The starting design is a helical minibinder of 76 residues, and it has no well-defined resting place on its target, the probable dual specificity protein phosphatase DDB_G0269404 from Dictyosteliaceae. All structures and binding outcomes here are computed predictions, with no affinity measurements behind them.

Target sequence: MAKNKDDEESYCGGGGYWDMVEDLEEEICFDAQEVIPNLYIGSISAATCTTSLKEHKITHILSISTNPPKIKEFTTLCINIEDESQKDISSYFQQCHGFIENGRKLGGILVHCSAGVSRSASVVISYLMSVFFKPFWYCMQYLRNIRPCIQPNTGFINQLINYEATILKNQNVISTTTTTTTTTTITKKKLISNDCNNDDNSSGGSGGGMES

Starting binder: SKTISEKNMSIEERIENFPYFYEKMEEFVLEFVELGSSKEELFRDFYNFVKEKGLSDEMTEKRMKTLSDYLEYLGL

Predicted complex (target, then binder):
Amino acid sequence: MAKNKDDEESYCGGGGYWDMVEDLEEEICFDAQEVIPNLYIGSISAATCTTSLKEHKITHILSISTNPPKIKEFTTLCINIEDESQKDISSYFQQCHGFIENGRKLGGILVHCSAGVSRSASVVISYLMSVFFKPFWYCMQYLRNIRPCIQPNTGFINQLINYEATILKNQNVISTTTTTTTTTTITKKKLISNDCNNDDNSSGGSGGGMES
Amino acid sequence: SKTISEKNMSIEERIENFPYFYEKMEEFVLEFVELGSSKEELFRDFYNFVKEKGLSDEMTEKRMKTLSDYLEYLGL
Repeated sequence: MAKNKDDEESYCGGGGYWDMVEDLEEEICFDAQEVIPNLYIGSISAATCTTSLKEHKITHILSISTNPPKIKEFTTLCINIEDESQKDISSYFQQCHGFIENGRKLGGILVHCSAGVSRSASVVISYLMSVFFKPFWYCMQYLRNIRPCIQPNTGFINQLINYEATILKNQNVISTTTTTTTTTTITKKKLISNDCNNDDNSSGGSGGGMES
Repeated sequence: SKTISEKNMSIEERIENFPYFYEKMEEFVLEFVELGSSKEELFRDFYNFVKEKGLSDEMTEKRMKTLSDYLEYLGL
């Protein structure tokens, strides 16, 4: 029973008492986690918890949604994209990263989508890759350790892997270390085994280096 | 601020165990692949390693979940 996901976003609003439901939503429905200083990831429930947003000093909201909340007290950016594998989310990464940087410097920023699982996770993972200079899977697991329910759709995952190649090309100093390539080494060994199995494994240690 | 590297060092103090255990997990998985050990041995050995490092039960569970997800990602 793999119940590591924290699925609180849908539970706000139970109760059946209108005044209590509104108060409860404002007090307990901040479905968001801090990823790095001043950067939060969450669901639309967090984006509508105005009291909690202010308590966490959030001033900026990045919405990756076709139905963003309308919140006048915050600086907002909305990326209108559906959570579908065929949609091009990577074309928005540079714009989103700029907004995230500004939000983190000027206060705090929430990056959200509907459930905080795929679209917002994809944007945040891409940002982490660009500021940590770490591979996709590292940043994915870093974020999953903080918010267990994230699961970008397969098209977004492919786009993040392609984005990884861009990041690694542009970071000369880190690309000379071998520690960031262990996952690539294992993946290459697996693919070679599936195709032809002519790998003699004479390199019993990790092969290291960038894939070619 | 100016430097991603300064932020990375400072931020990793908060979750400083994640980078270390991630790298150790990769080493255990690579050895498992190279030696052909059983998954049961891999999970047991990594669990013992994590417990020897004194993580709480909650953090231990998170590290074991990361291992499970890594194997799924690799198709193993």

Each step swaps binder residues in the parent sequence, meaning the best design so far, and is judged against it.

Predicted affinity following Tyr70Phe turns out lower. The swap removes a hydroxyl from the binder's third helix, but neither version docks reliably, so no particular contact explains the drop. Tyr70 stays.

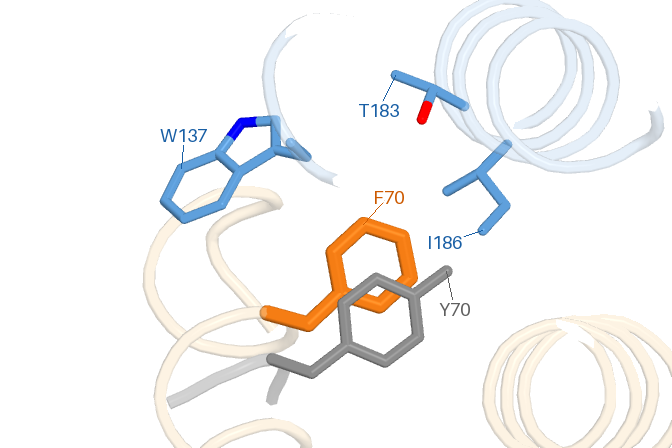
Tyr70Phe near target Trp137, Thr183 and Ile186, with the old side chain gray, the new one orange and target residues blue. Each close-up shows one of several predicted models, with close polar atoms joined by dashes; the text goes by what most predictions agree on, which may be fewer bonds.

Relative to the parent sequence, Ser1Glu makes the modelled interaction neither stronger nor weaker. The glutamate, at the binder's N-terminus, finds no lasting partner on the target and is not kept.

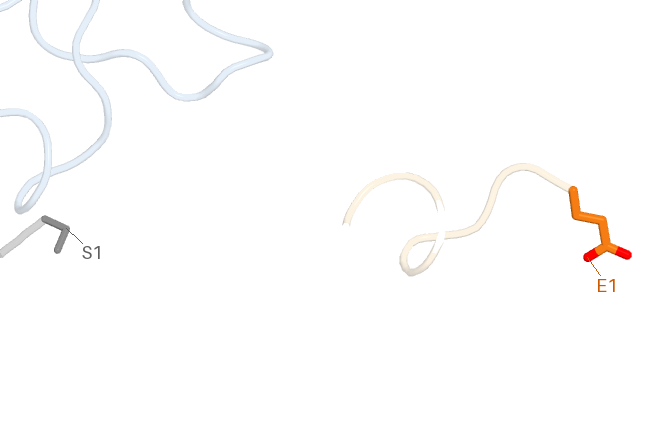
Ser1Glu, with the old binder laid onto the new pose and no target residue close enough to draw.

The predicted outcome of Glu23Asp is a gain in binding. This swap in the first helix keeps the negative charge and shortens the side chain by one carbon. Asp23 makes no steady contact with the target, so the benefit is presumably indirect. The variant becomes the parent sequence and has a defined pose, with its first and third helices against the target.

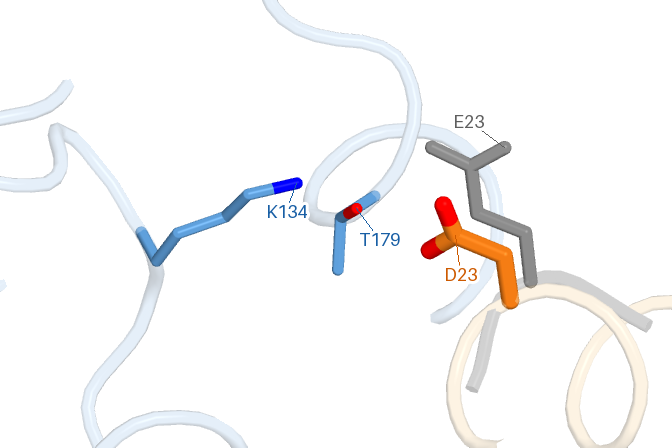
Glu23Asp with target Lys134 and Thr179.

In silico, the affinity of Ile11Arg + Phe18Asp + Glu26Gln falls far below that of the parent sequence. All three positions are in the first helix. Ile11 had packed against the target's strand at Glu34, Val35 and Ile36, Phe18 against target Tyr138, Gln141, Tyr142 and Asn145, and Glu26 against target Thr182. The variant has no reliable pose. Charging two hydrophobic contact residues is a likely cause, though the swaps cannot be separated.

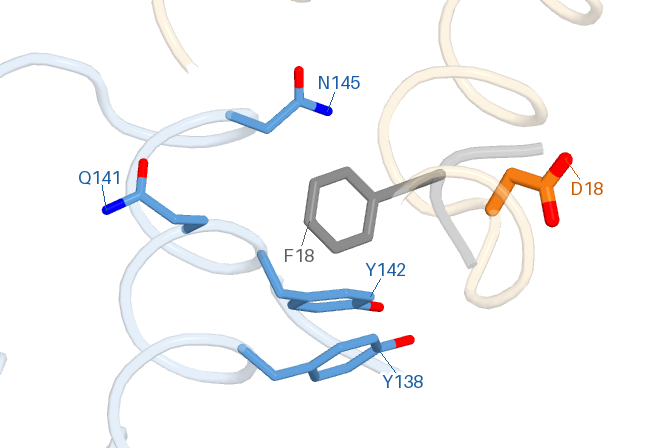
Phe18Asp with target Tyr138, Gln141, Tyr142 and Asn145, the variant laid onto the earlier pose.

Glu34Trp + Met59Tyr + Gly75Asp seems to hurt predicted binding badly. The binder's Glu34 in the first helix and Gly75 in the tail had no lasting contacts, and Met59 in the third helix only grazed target Asn145. The defined pose disappears nonetheless, which these sparse contacts do not explain, and the set is dropped.

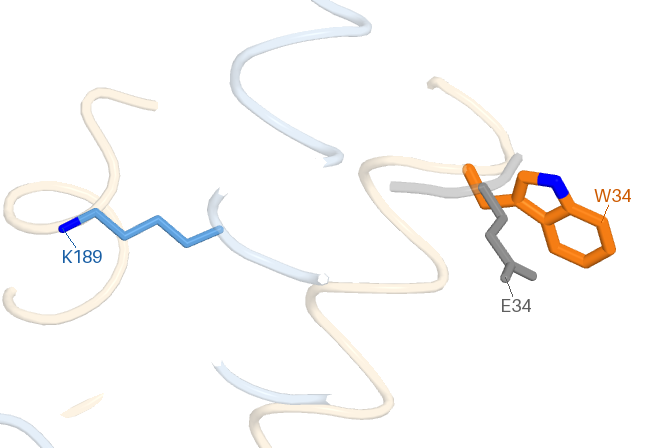
The binder's Glu34Trp swap with target Lys189.

Taken as a pair, Phe18Ile + Tyr22Phe appears to strongly disfavor binding in the model. Phe18 had rested on the target helix around Tyr138 and Tyr142, and Tyr22, one turn along, on target Trp137 and Tyr138. The variant no longer docks consistently. Both replacements are hydrophobic, which suggests that this aromatic patch needs something more specific, perhaps the flat ring at 18 or the hydroxyl at 22.

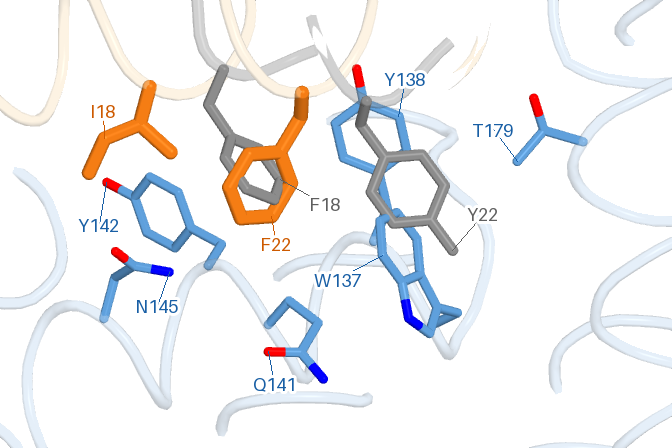
Phe18Ile + Tyr22Phe with target Trp137, Tyr138, Gln141, Tyr142, Asn145 and Thr179.

Computed affinity following Tyr22Trp + Thr66Ala + Asp69Leu turns out much lower. Besides Tyr22, the set changes two third-helix residues: Thr66, which packed on target Trp137 and Gln141, and Asp69, which brushed those two and Arg144. Again no dependable pose remains. A bulkier ring, a smaller side chain at 66 and the removal of an acid near an arginine could each contribute.

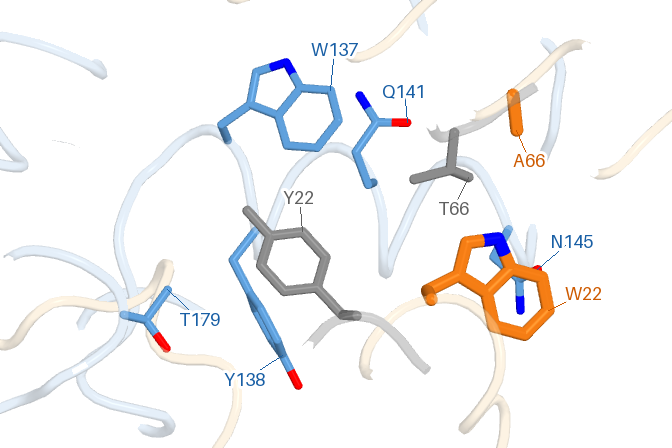
Tyr22Trp + Thr66Ala with target Trp137, Tyr138, Gln141, Asn145 and Thr179, the variant laid onto the earlier pose.

Compared with the parent sequence, Ile11Glu makes the predicted interaction weaker. This single swap is enough to unsettle the pose. Ile11 had covered target Glu34, Val35 and Ile36, a largely nonpolar stretch where a carboxylate would be costly to bury. Together with the earlier arginine variant, it suggests that position 11 is a poor place for either charge.

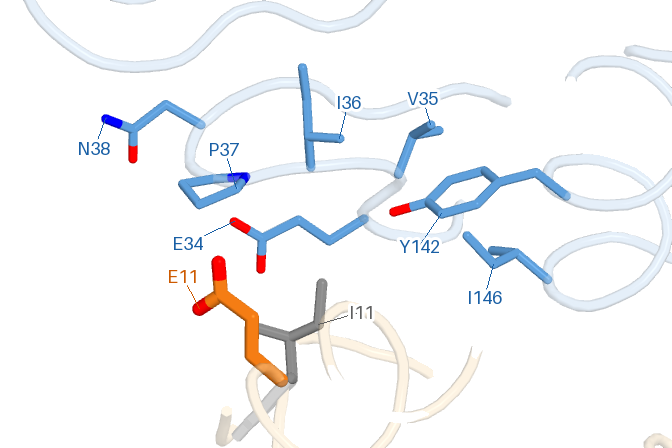
Ile11Glu with target Glu34, Val35, Ile36, Pro37, Asn38, Tyr142 and Ile146.

The modelled outcome of Thr66Val is a loss of binding. Valine has nearly the shape of threonine, with a methyl in place of the hydroxyl, yet the pose in which residue 66 packed on target Trp137 and Gln141 is no longer reliable. With no hydrogen bond to the target seen from Thr66, the contacts leave the reason open.

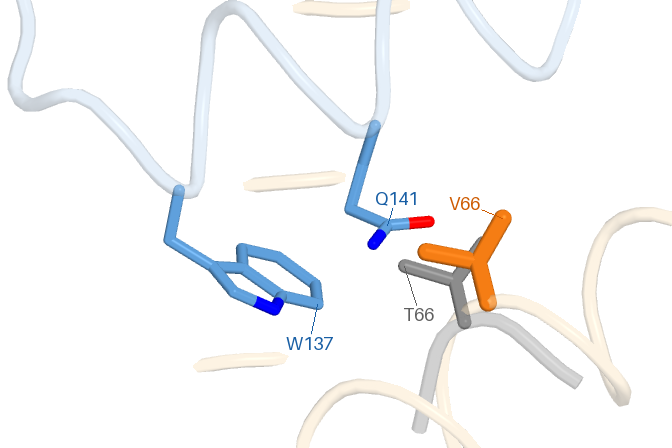
Thr66Val with target Trp137 and Gln141.

In silico, the affinity of Thr3Ile + Arg63Tyr improves greatly over the parent sequence. Residue 3, in the N-terminal loop, stays clear of the target, while Tyr63 in the third helix only skims target Asn145, to which Arg63 had hydrogen-bonded.

The larger changes come elsewhere, as the binder shifts. Its Arg14 trades a hydrogen bond to the backbone of target Glu34 for packing on Ile146, and its Ile15 moves from target Tyr142 to Pro37. Tyr22 leaves target Trp137, and the backbone of Leu74 gains a hydrogen bond to target Lys190. The gain may come from this reseating, and neither swap can take the credit alone. Both enter the parent sequence.

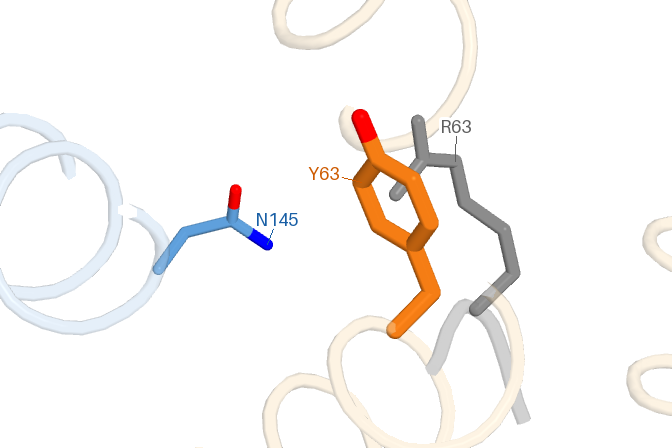
Arg63Tyr with target Asn145.

Thr66Met + Tyr73Arg seems to hurt computed binding severely. In the shifted parent, Thr66 only lightly touches target Gln141 and Asn145, while Tyr73, further along the third helix, packs on target Trp137. With two long, flexible side chains in their place, the variant finds no settled pose in this background and is set aside.

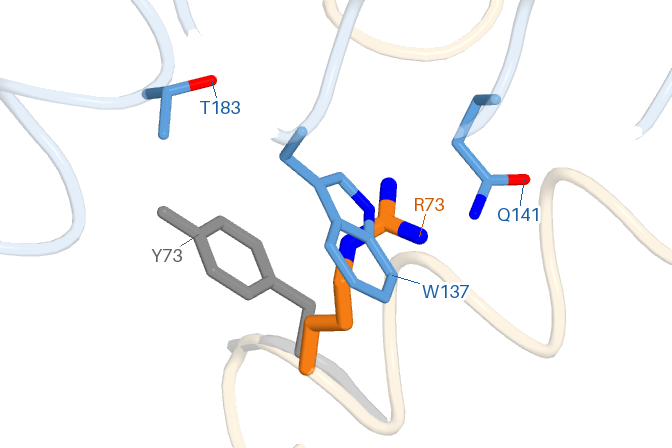
Tyr73Arg with target Trp137, Gln141 and Thr183, the variant laid onto the earlier pose.

Taken together, Met9Leu + Thr66Met + Tyr73Arg appears to strongly disfavor predicted binding. Met9 lies in a loop with no steady target contact, and putting leucine there does not restore the pose lost with the other two swaps.

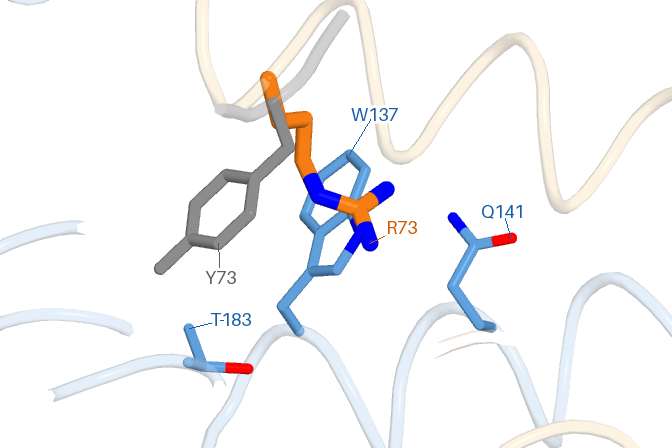
Tyr73Arg from the set containing Met9Leu, laid onto the earlier pose, with target Trp137, Gln141 and Thr183.

Predicted affinity following Leu30Glu turns out lower. Leu30, in the first helix, had packed on target Thr182 and Ile186, and the glutamate holds neither. The pose shifts, binder Glu26 loses its packing on Thr182, and both Glu26 and Tyr70 lose hydrogen bonds to target Thr183. In this parent, leucine seems to help hold the binder against the threonine-rich helix, and it stays.

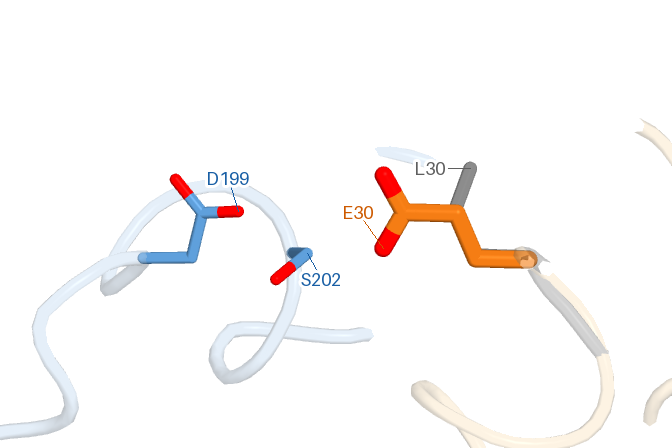
Leu30Glu with target Asp199 and Ser202, the old binder laid onto the new pose.

Relative to the parent sequence, Pro19Ala + Thr66Met + Tyr73Arg makes the modelled interaction much stronger. Ala19 grazes target Tyr138 as the proline did, Met66 grazes Gln141, and Arg73 takes over the packing on Trp137, an arrangement that suits a flat guanidinium group. Binder Ile15 returns from target Pro37 to Tyr142, and the Leu74 hydrogen bond to Lys190 is lost.

Only Pro19Ala separates this variant from the double swap that fared so poorly, so it makes the difference in that background. Proline lacks the backbone NH that a helix uses for hydrogen bonding, and alanine may let the first helix seat Phe18 and its neighbors better. Pro19Ala is not tested alone, so whether Met66 and Arg73 add anything is unknown. All three are carried forward.

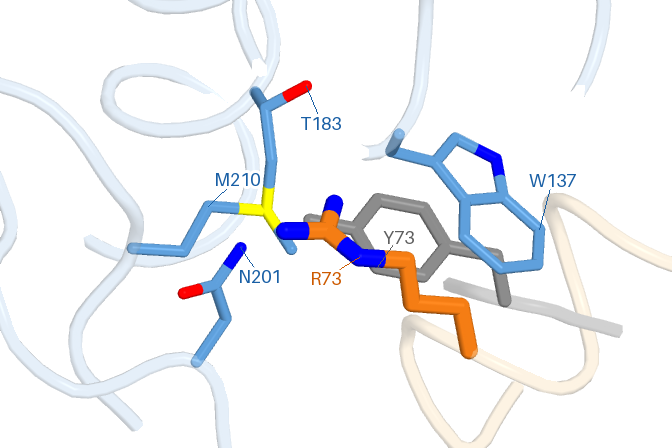
Tyr73Arg with target Trp137, Thr183, Asn201 and Met210.

The computed outcome of Tyr63Lys + Tyr70Phe is a loss of binding. Lys63 gives up the tyrosine's light touch on target Asn145. Phe70 cannot make the hydrogen bond to target Thr183 and merely brushes Trp137 as the pose shifts. Since Tyr70Phe also lowered predicted affinity at the start, the hydroxyl probably matters, though Lys63 may share the blame.

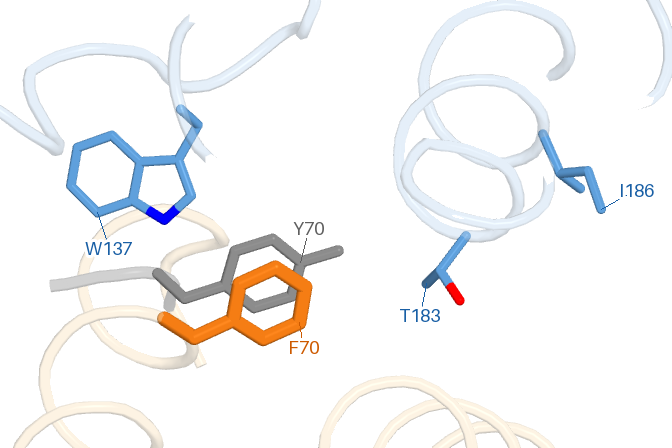
Tyr70Phe with target Trp137, Thr183 and Ile186.

In silico, the affinity of Phe18Met + Glu34Tyr declines sharply from that of the parent sequence. Phe18 had packed on target Tyr138, Gln141, Tyr142 and Asn145, whereas binder Glu34 only skimmed target Lys189. The variant has no stable placement. Losing the rigid ring is the likelier cause, but position 34 also changed in an earlier set that lost its pose.

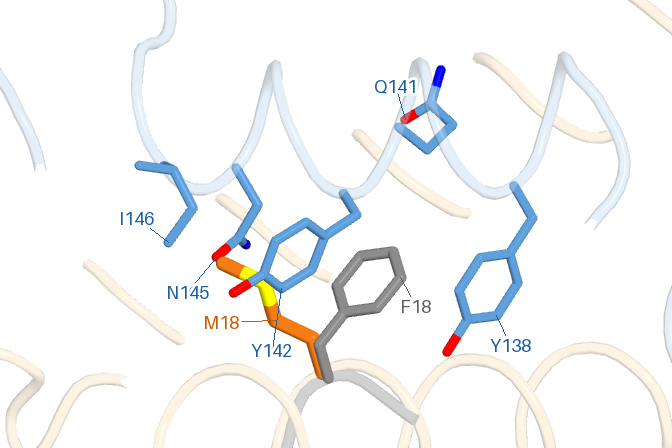
Phe18Met, laid onto the earlier pose, with target Tyr138, Gln141, Tyr142, Asn145 and Ile146.

Leu30Glu, tried on the current parent sequence, seems not to matter for predicted binding. Leu30 here packs only on target Ile186, and the glutamate grazes Thr181 in a shifted pose. The cost of this swap evidently depends on the background, perhaps because the leucine now carries less of the interface. With no gain, Leu30 stays.

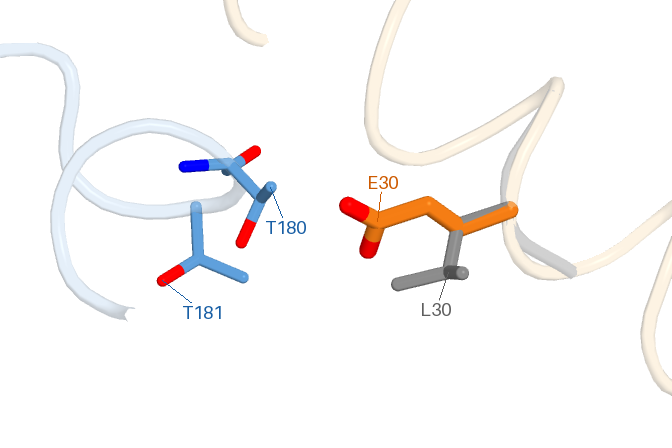
Leu30Glu with target Thr180 and Thr181, the old binder laid onto the new pose.

The best design overall carries Thr3Ile + Pro19Ala + Glu23Asp + Arg63Tyr + Thr66Met + Tyr73Arg. It is predicted to bind far better than the start, with a confidently modelled interface.

Final binder: SKIISEKNMSIEERIENFAYFYDKMEEFVLEFVELGSSKEELFRDFYNFVKEKGLSDEMTEKYMKMLSDYLERLGL

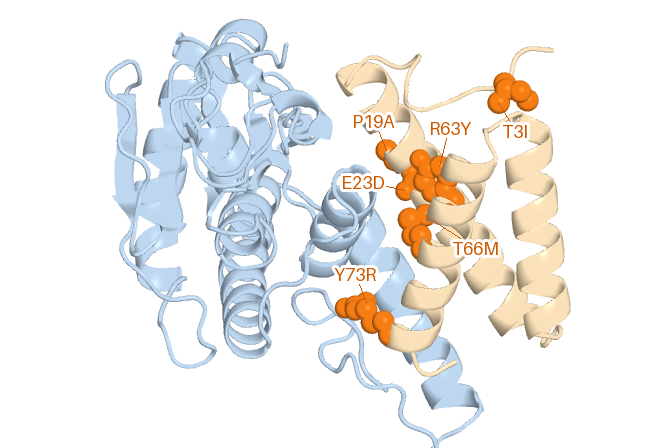
The final complex, with the target pale blue, the binder pale orange and side chains that differ from the start as orange spheres.

Against this target, the predictions favor a first helix with nonpolar side chains at 11 and 15, covering the target's strand and loop from Glu34 to Pro37 and reaching Tyr142. They favor phenylalanine at 18, against target Tyr138, Gln141, Tyr142 and Asn145, and tyrosine at 22, against Tyr138 and Thr179. Alanine at 19 and aspartate at 23 appear to help indirectly.

Polar contacts complete the modelled site. Binder Arg14 and Lys62 hydrogen-bond to the backbone of target Asn145, Asp69 forms a salt bridge with target Arg144, and Arg73 lies on target Trp137. Along the threonine-rich helix, binder Glu26 packs on Thr179 and Thr182, Tyr70 hydrogen-bonds to Thr183, and the aliphatic Val29, Leu30 and Leu74 gather on Ile186. The binder's tail holds target Lys190 through Gly75 and Leu76.

The predictions argue against charge at 11, removing the hydroxyl at 70, valine at 66, and keeping Pro19 alongside Met66 and Arg73. They also discourage replacing Phe18 or Tyr22, although those positions were only ever changed together with other swaps.